Side-chain swaps in a minibinder for a restriction enzyme domain

The target is the Type I restriction enzyme R protein N-terminal domain-containing protein from Cyanophyceae.

Target sequence: MTRPPILQPGTSYTFSKYFELTYAPADILAEFDFKYERKRLDLPRYVDKVNCLEFLTGYLQRNLTYVNPISETARREVLIAPTLLEICAETHAQLNIEYPVNVNEKLKGTFDYYINSDVGMLVVEAKQSDLGRGFTQLAVELIALDQWIESATPILYGAVTTG

Starting binder: MDEFEFVILFKNKNGKTIKQLPGFKLSDLIDFLKIIFTYEPEGVADDDIKELTYKNKDGDEVTITITDDN

The predicted pose of the binder on its target:
């Protein structure tokens, strides 16, 4: 081992701390034995119309007449949470807000949103800006979720957004 | 606005990978979330994920493709 570790032994790291680190995402993820890839995902066109998109768009547009959601908290309340709740209503999934997780001293904190159902789960992280740093935090959150639930499934999903 | 990134944690016999998938809008988020909460992946290869196939309620298959960033 010819390089010092990026994460200090005996030091406590919450998920939000990873947002502040300036190391490359690949180097941070390597501390947990994860490889990093940047890929493109091609979604098929959704052939069934989703009436909730029209309702949601109108609802958000009306509300933006009365509020300018500049802060991270305001965007969570005005833009992100209503969007996630509409998706939960459509899919019959459950929304957990500020979901606490404590795996160990380097994998602990809260998820902004955790959505789960019989068939799937998703972590959503909201950031005021800087989706690149938001990615790193969310990736570590998924690493924590993988250990927390002791999942047999090979795939976990996350989304990071500024709203 | 419409800025979303998806992240996939994937494990197979060859190791553990985090995939960063940038460049999405609200409509993409809704479509993706409906797929992952309505259907399970039909198969996960021992290799790296390149295609995810899901069946809808009418029996039609929907395929999501993961490709290189170029």
């Amino acid at each position: 081992m010819t390089r010092p570790p990026i994460l200090q032994p005996g030091t406590s790291y919450t998920f939000s701390k990873y947002f502040e680190l300036t190391y490359a995402p690949a180097d941070i993820l390597a501390e947990f034995d994860f490889k990093y890839e940047r890929k493109r995902l091609d979604l098929p066109r959704y052939v069934d119309k989703v009436n909730c998109l029209e309702f949601l768009t109108g609802y958000l547009q009306r509300n933006l007449t009365y509020v300018n959601p500049i802060s991270e908290t305001a965007r969570r309340e005005v833009l992100i949470a209503p969007t996630l709740l509409e998706i939960c209503a459509e899919t019959h999934a459950q929304l957990n807000i500020e979901y606490p997780v404590n795996v160990n001293e380097k994998l602990k904190g809260t998820f902004d949103y955790y959505i789960n159902s019989d068939v799937g789960m998703l972590v959503v992280e909201a950031k005021q800006s800087d989706l690149g740093r938001g990615f790193t935090q969310l990736a570590v959150e998924l690493i924590a979720l993988d250990q927390w639930i002791e999942s047999a499934t090979p795939i976990l999903y996350g989304a990071v957004t500024t709203g | 606005m419409d800025e979303f990134e998806f992240v996939i944690l994937f494990k197979n016999k060859n190791g553990k990978t985090i995939k960063q998938l940038p460049g999405f809008k609200l409509s993409d988020l809704i479509d993706f979330l409906k797929i992952i909460f309505t259907y399970e992946p039909e198969g996960v290869a021992d290799d790296d994920i390149k295609e995810l196939t899901y069946k809808n309620k009418d029996g039609d298959e929907v395929t999501i493709t993961i490709t290189d960033d170029n």

Every structure here is a computed model, and every gain, loss or tie is an estimate rather than a measurement.

With the starting binder as the baseline, what follows from swapping its isoleucine 18 to methionine, glutamine 20 to aspartate and asparagine 70 to aspartate?

Result: The design is predicted to be neutral and is set aside. Met18 extends a hydrophobic contact to target Leu142 and Ile143, and Asp20 pairs with target Arg38. Elsewhere, binder Lys34 loses its salt bridge to target Glu90, which may offset these additions.

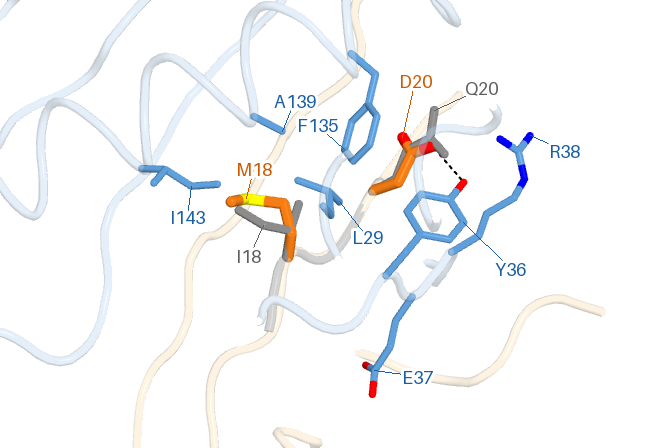
Isoleucine 18 to methionine and glutamine 20 to aspartate near target Tyr36, Arg38 and Phe135, with old side chains gray, new ones orange and target residues blue. Each close-up shows one of several predicted models, with close polar atoms joined by dashes; a bond that most other predictions lack is treated as absent in the text.

What about glutamate 40 to methionine with isoleucine 64 to phenylalanine?

Result: The rank is about level, so the baseline stays. Phe64, on the binder's fourth strand, keeps target Leu43 but trades Leu41 for Pro44. Position 40 hardly reaches the target with either side chain.

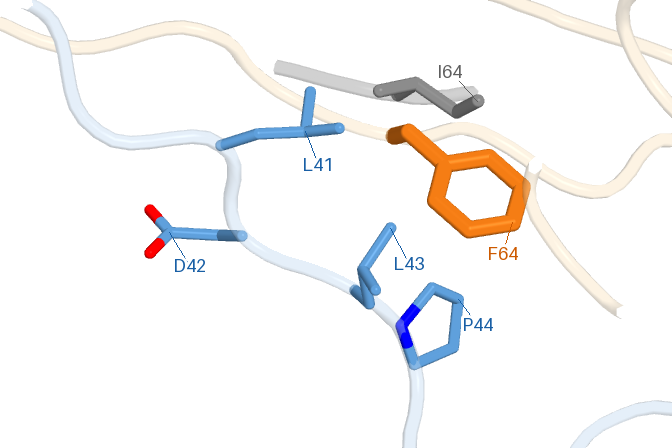
Isoleucine 64 to phenylalanine beside target Leu41, Leu43 and Pro44.

How do proline 22 to phenylalanine, lysine 34 to phenylalanine and valine 44 to isoleucine fare?

Result: No real change is predicted, and none is kept. Phe22 adds backbone hydrogen bonds to target Lys39 and Leu41, and Ile44 reaches target Ile155. Phe34, in the binder's helix, replaces the salt bridge to target Glu90 with packing, so gains and losses may cancel.

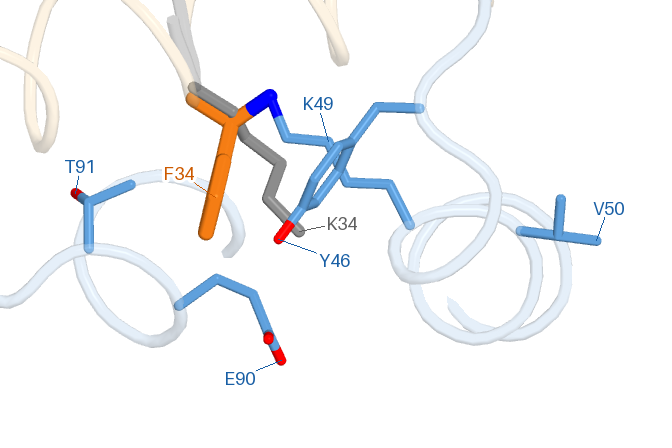
Lysine 34 to phenylalanine among target Tyr46, Lys49, Glu90 and Thr91.

What comes of leucine 21 to phenylalanine, isoleucine 30 to methionine and phenylalanine 37 to leucine?

Result: The design ranks higher and becomes the baseline. Phe21 offers a broader face to the same target stretch, Lys39 to Leu41. Met30 keeps target Ile87 while trading Leu53 for Val50 and Leu56. Leu37 stays against target Thr91 and Ile115 and gains a backbone hydrogen bond to Ser117. A better hydrophobic fit is plausible, though no single swap can be credited.

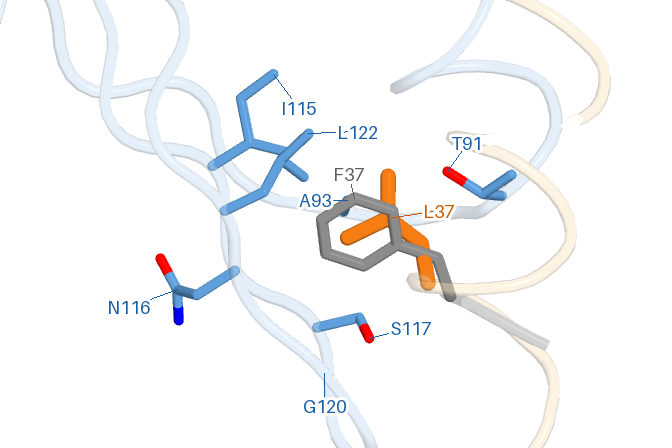
Phenylalanine 37 to leucine among target Thr91, Ile115, Ser117 and Leu122.

What happens with lysine 16 to alanine, glutamine 20 to glutamate and methionine 30 back to isoleucine?

Result: The swaps are predicted to be neutral and are dropped. Ala16 lets go of target Asp33 but retains its backbone pairing, while Glu20 keeps the hydrogen bond to target Tyr36 and adds a salt bridge to Arg38. Ile30 regains target Leu53, and the tie hints that methionine is dispensable here.

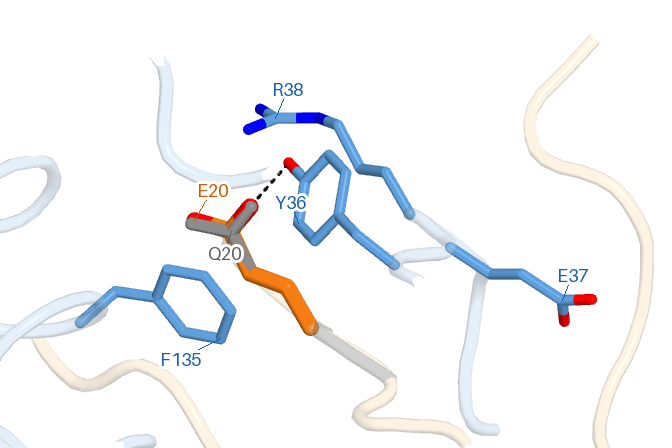
Glutamine 20 to glutamate near target Tyr36, Arg38 and Phe135.

How does isoleucine 64 to phenylalanine do alongside aspartate 69 to leucine?

Result: The predicted effect is positive, and both join the baseline. Phe64 adds target Pro44 to Leu41 and Leu43. Leu69 lies along target Arg38, Lys39 and Arg40, where aspartate only grazed Arg40; these long side chains have hydrocarbon stems that can suit leucine. Since Phe64 appeared earlier in a tie, Leu69 or the combination may matter more.

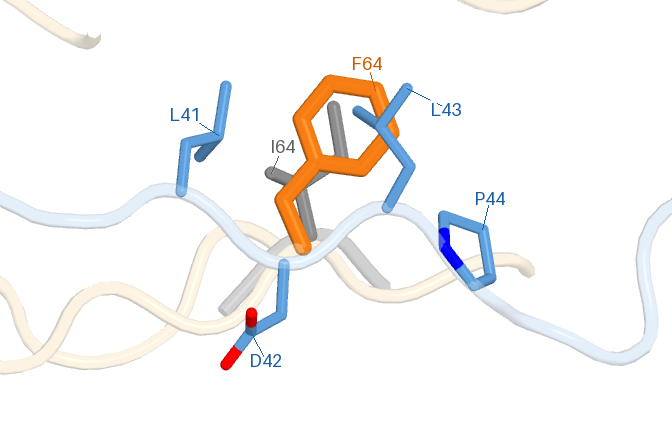
Isoleucine 64 to phenylalanine against target Leu41, Leu43 and Pro44.

What is the effect of phenylalanine 6 to tyrosine, isoleucine 8 to alanine and leucine 33 to methionine?

Result: The design ranks far lower and is discarded. On the binder's first strand, Tyr6 leaves target Ala159 for Arg38 and Phe135, and Ala8 leaves target Ile155 and Tyr157 for Tyr36. Such different partners suggest a displaced strand, which the wider reach of Met33 to target Leu84 and Ile115 does not rescue.

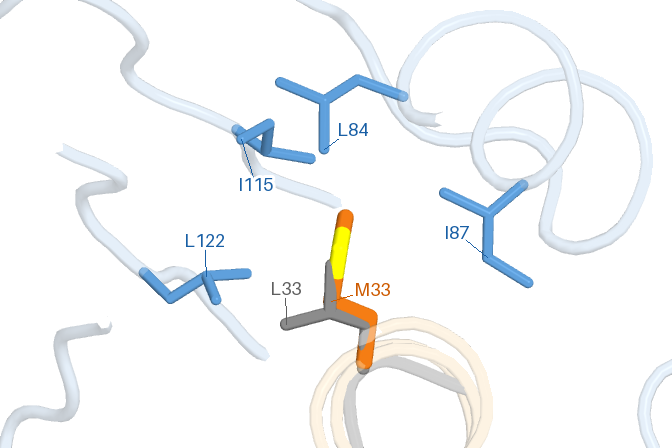
Leucine 33 to methionine among target Leu84, Ile87, Ile115 and Leu122.

What about aspartate 31 to glutamate, tyrosine 39 to leucine and phenylalanine 64 to leucine?

Result: The rank barely moves, and the baseline stands. Glu31 and Leu39, replacing residues that scarcely met the target, both reach its Tyr46. Leu64 keeps the partners of phenylalanine, suggesting that this position needs no ring.

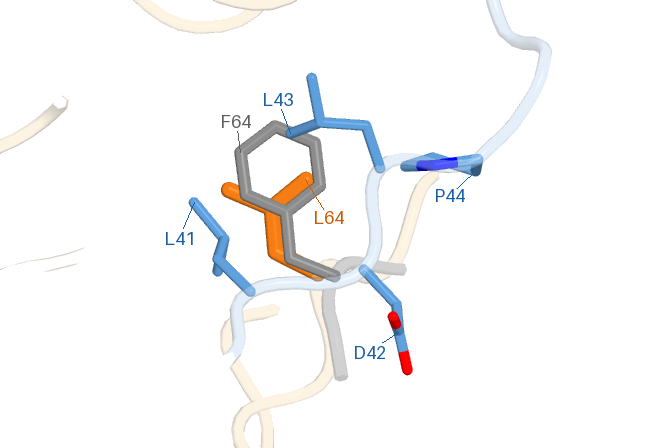
Phenylalanine 64 to leucine beside target Leu41, Leu43 and Pro44.

How do serine 27 to phenylalanine, leucine 37 to glycine and tyrosine 54 to tryptophan compare?

Result: They are predicted to diminish binding and are left out. Phe27 settles against target Leu53, and Trp54 preserves the hydrogen bond to target Tyr157. Gly37, however, gives up the packing against target Ala93, Ile115 and Leu122. That vacancy, along with glycine's tendency to loosen helices, is the likeliest cost.

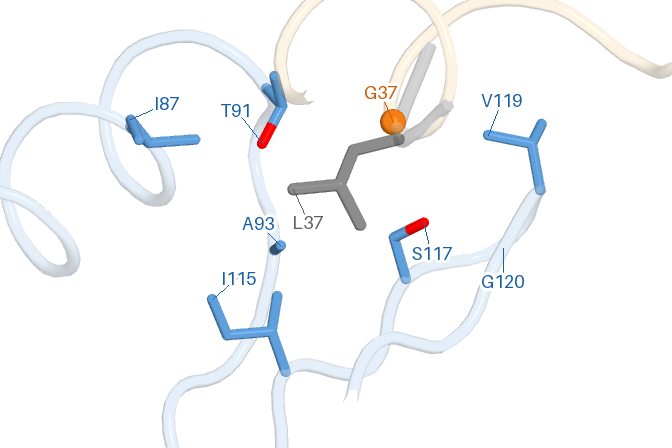
Leucine 37 to glycine near target Thr91, Ala93 and Ile115.

What follows from phenylalanine 21 to tryptophan with isoleucine 35 to phenylalanine?

Result: The predicted effect is strongly negative, so neither is kept. Trp21 loses target Lys39 and Arg40, retaining only Leu41, while Phe35 spreads from target Pro44 to Arg45 and Tyr46. The larger rings may crowd this part of the interface.

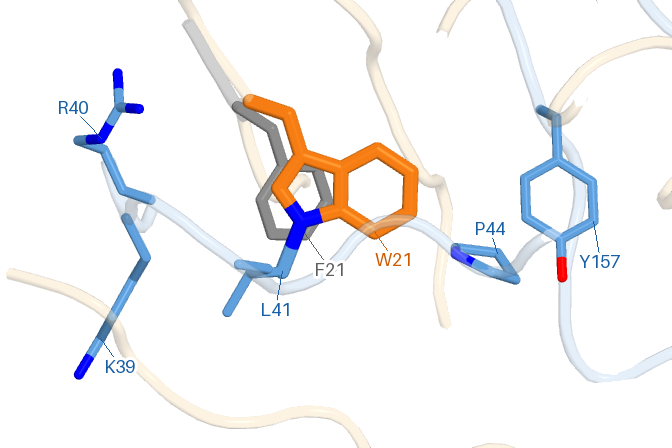
Phenylalanine 21 to tryptophan near target Lys39, Arg40 and Leu41.

What comes of phenylalanine 10 to leucine, isoleucine 18 to tyrosine and leucine 69 to lysine?

Result: This design ranks lower, leaving the baseline in place. Leu10 still meets target Ile155, but Tyr18 loses target Phe34 and Phe135, perhaps being too bulky and polar for that site. Lys69 also puts a positive charge near target Arg38, where repulsion is likely.

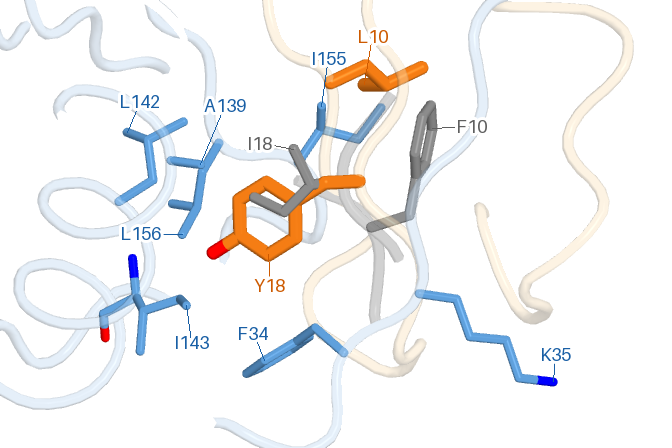
Isoleucine 18 to tyrosine and phenylalanine 10 to leucine, with target Phe34, Ala139 and Ile155.

How do glutamine 20 to valine, phenylalanine 21 back to leucine and lysine 34 to leucine fare?

Result: The set is predicted to be deleterious and is dropped. Val20 cannot hydrogen-bond to target Tyr36 through its side chain, as glutamine, aspartate and glutamate all do. Leu21 keeps its partners with a smaller surface, and Leu34 trades the salt bridge to target Glu90 for hydrophobic contacts. Any of these could contribute.

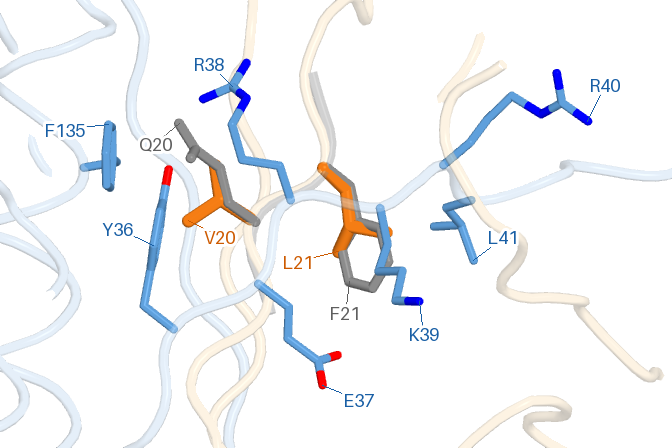
Glutamine 20 to valine and phenylalanine 21 to leucine along target Tyr36 to Leu41.

What happens with phenylalanine 4 to tryptophan, lysine 16 to tyrosine and glutamate 40 to lysine?

Result: Together they are predicted to boost binding, and all enter the baseline. Trp4, on the first strand, adds target Ala159 and a hydrogen bond to Thr161, which its ring nitrogen can supply. Tyr16 keeps target Phe34 but leaves Asp33, and Lys40 touches target Val119 as glutamate did. Trp4 shows the clearest new contacts, though its share is not isolated.

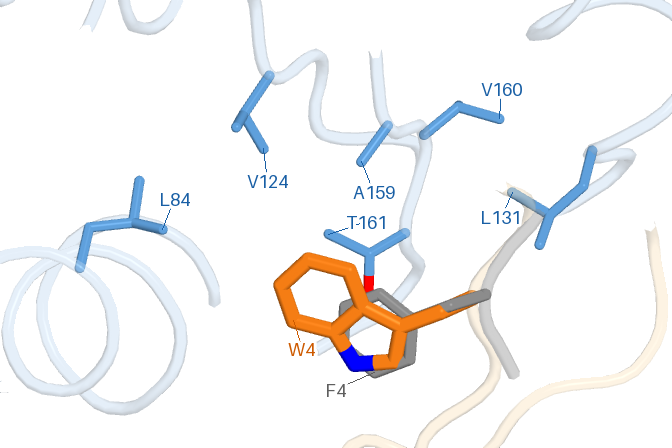
Phenylalanine 4 to tryptophan near target Ala159, Val160 and Thr161.

What about tyrosine 16 to arginine, proline 22 to leucine and phenylalanine 64 to glutamate?

Result: The design ranks much lower and is set aside. Arg16 gains a salt bridge to target Asp33 and Leu22 still meets target Arg38, but the binder shifts on the target. Glu64 leaves target Leu43 for Tyr46, plausibly because a charge suits that hydrophobic patch poorly.

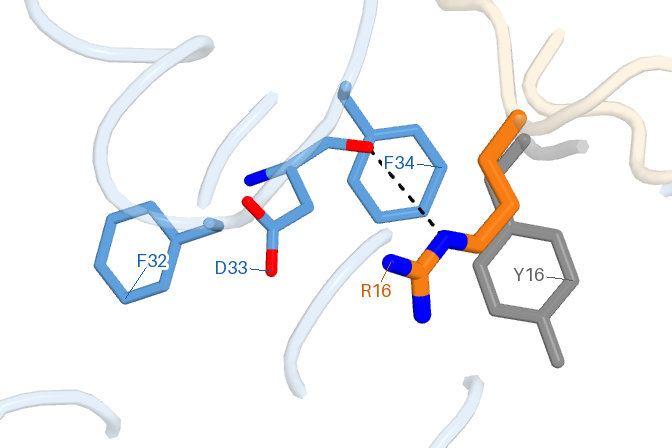
Tyrosine 16 to arginine beside target Phe32, Asp33 and Phe34.

How do valine 7 to glutamine and lysine 19 to asparagine compare?

Result: The predicted effect is negative, and the baseline holds. Gln7 hydrogen-bonds to the target backbone but loses valine's packing against Phe135 and Leu142, probably a poor trade in a nonpolar site. Asn19 forfeits the salt bridge to target Glu37.

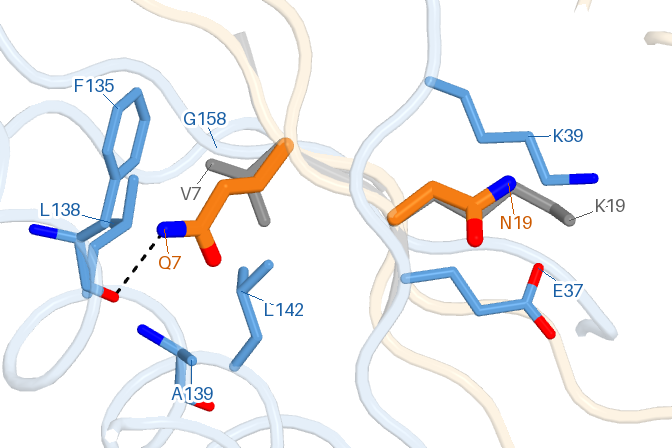
Valine 7 to glutamine and lysine 19 to asparagine, with target Glu37, Phe135 and Leu142.

What follows from glutamate 3 to phenylalanine, isoleucine 8 to methionine and isoleucine 18 to aspartate?

Result: They are predicted to be strongly deleterious and are discarded. Phe3 loses target Leu131, while Met8 keeps its partners and adds target Leu41. Asp18 abandons both the hydrophobic site and the backbone pairing with target Lys35 and Glu37. The cost of burying a charge may be pulling the second strand out of place.

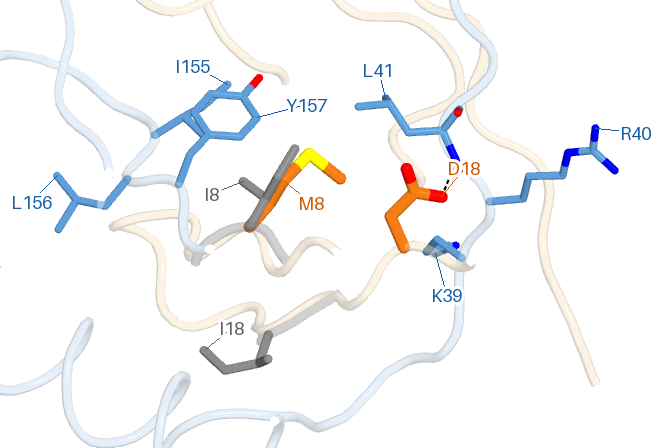
Isoleucine 18 to aspartate and isoleucine 8 to methionine near target Leu41, Ile155 and Tyr157, with the old binder overlaid on the new pose.

What is the effect of lysine 19 to histidine, lysine 34 to methionine and isoleucine 36 to tryptophan?

Result: The design ranks lower and is not adopted. Trp36 adds target Leu122 to Tyr157, but His19 and Met34 merely touch target Glu37 and Glu90, where the lysines formed salt bridges. Those losses may add up, although designs without the Glu90 bridge have tied before.

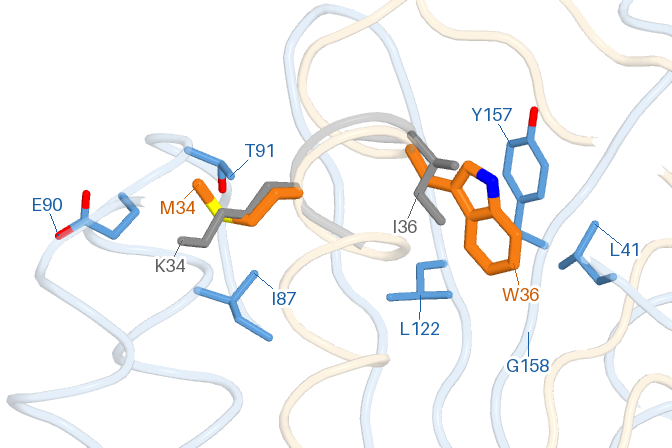
Lysine 34 to methionine and isoleucine 36 to tryptophan, with target Glu90, Leu122 and Tyr157.

The best design overall ranks far higher than the start and has a confidently predicted interface. It carries Trp4, Tyr16, Phe21, Met30, Leu37, Lys40, Phe64 and Leu69.

Final binder: MDEWEFVILFKNKNGYTIKQFPGFKLSDLMDFLKIILTYKPEGVADDDIKELTYKNKDGDEVTFTITDLN

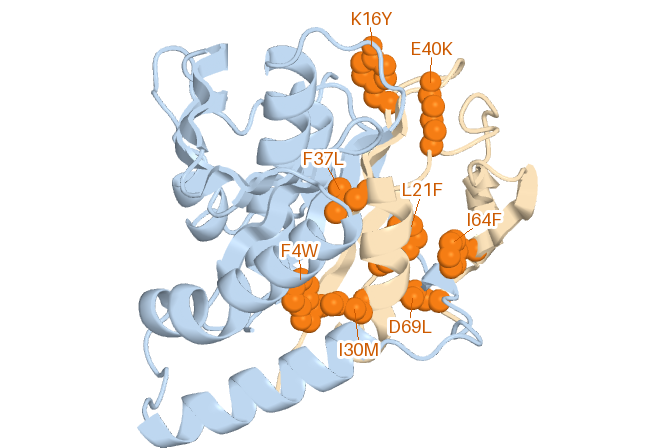
The final complex, with the target pale blue, the binder pale orange and side chains that differ from the start as orange spheres.

The predictions favor a binder whose strands pair with the target backbone along Pro154 to Val160 and Lys35 to Asp42. They favor nonpolar side chains at binder positions 7, 8 and 18, with isoleucine or methionine at 18 facing target Phe34 and Phe135. Binder position 37 appears to need a side chain such as leucine against target Ile115, and 64 a hydrophobic one against target Leu43. Tryptophan at 4, phenylalanine at 21 and leucine at 69 each belong to an improved design.

Among polar contacts, the models favor a hydrogen-bonding side chain at binder position 20 for target Tyr36, and lysine at 19 for target Glu37. Because swaps came in groups, the warnings are inferences: avoid polar or charged groups at binder positions 7, 18 and 64, very small residues at 8 and 37, tryptophan at 21 and a positive charge at 69.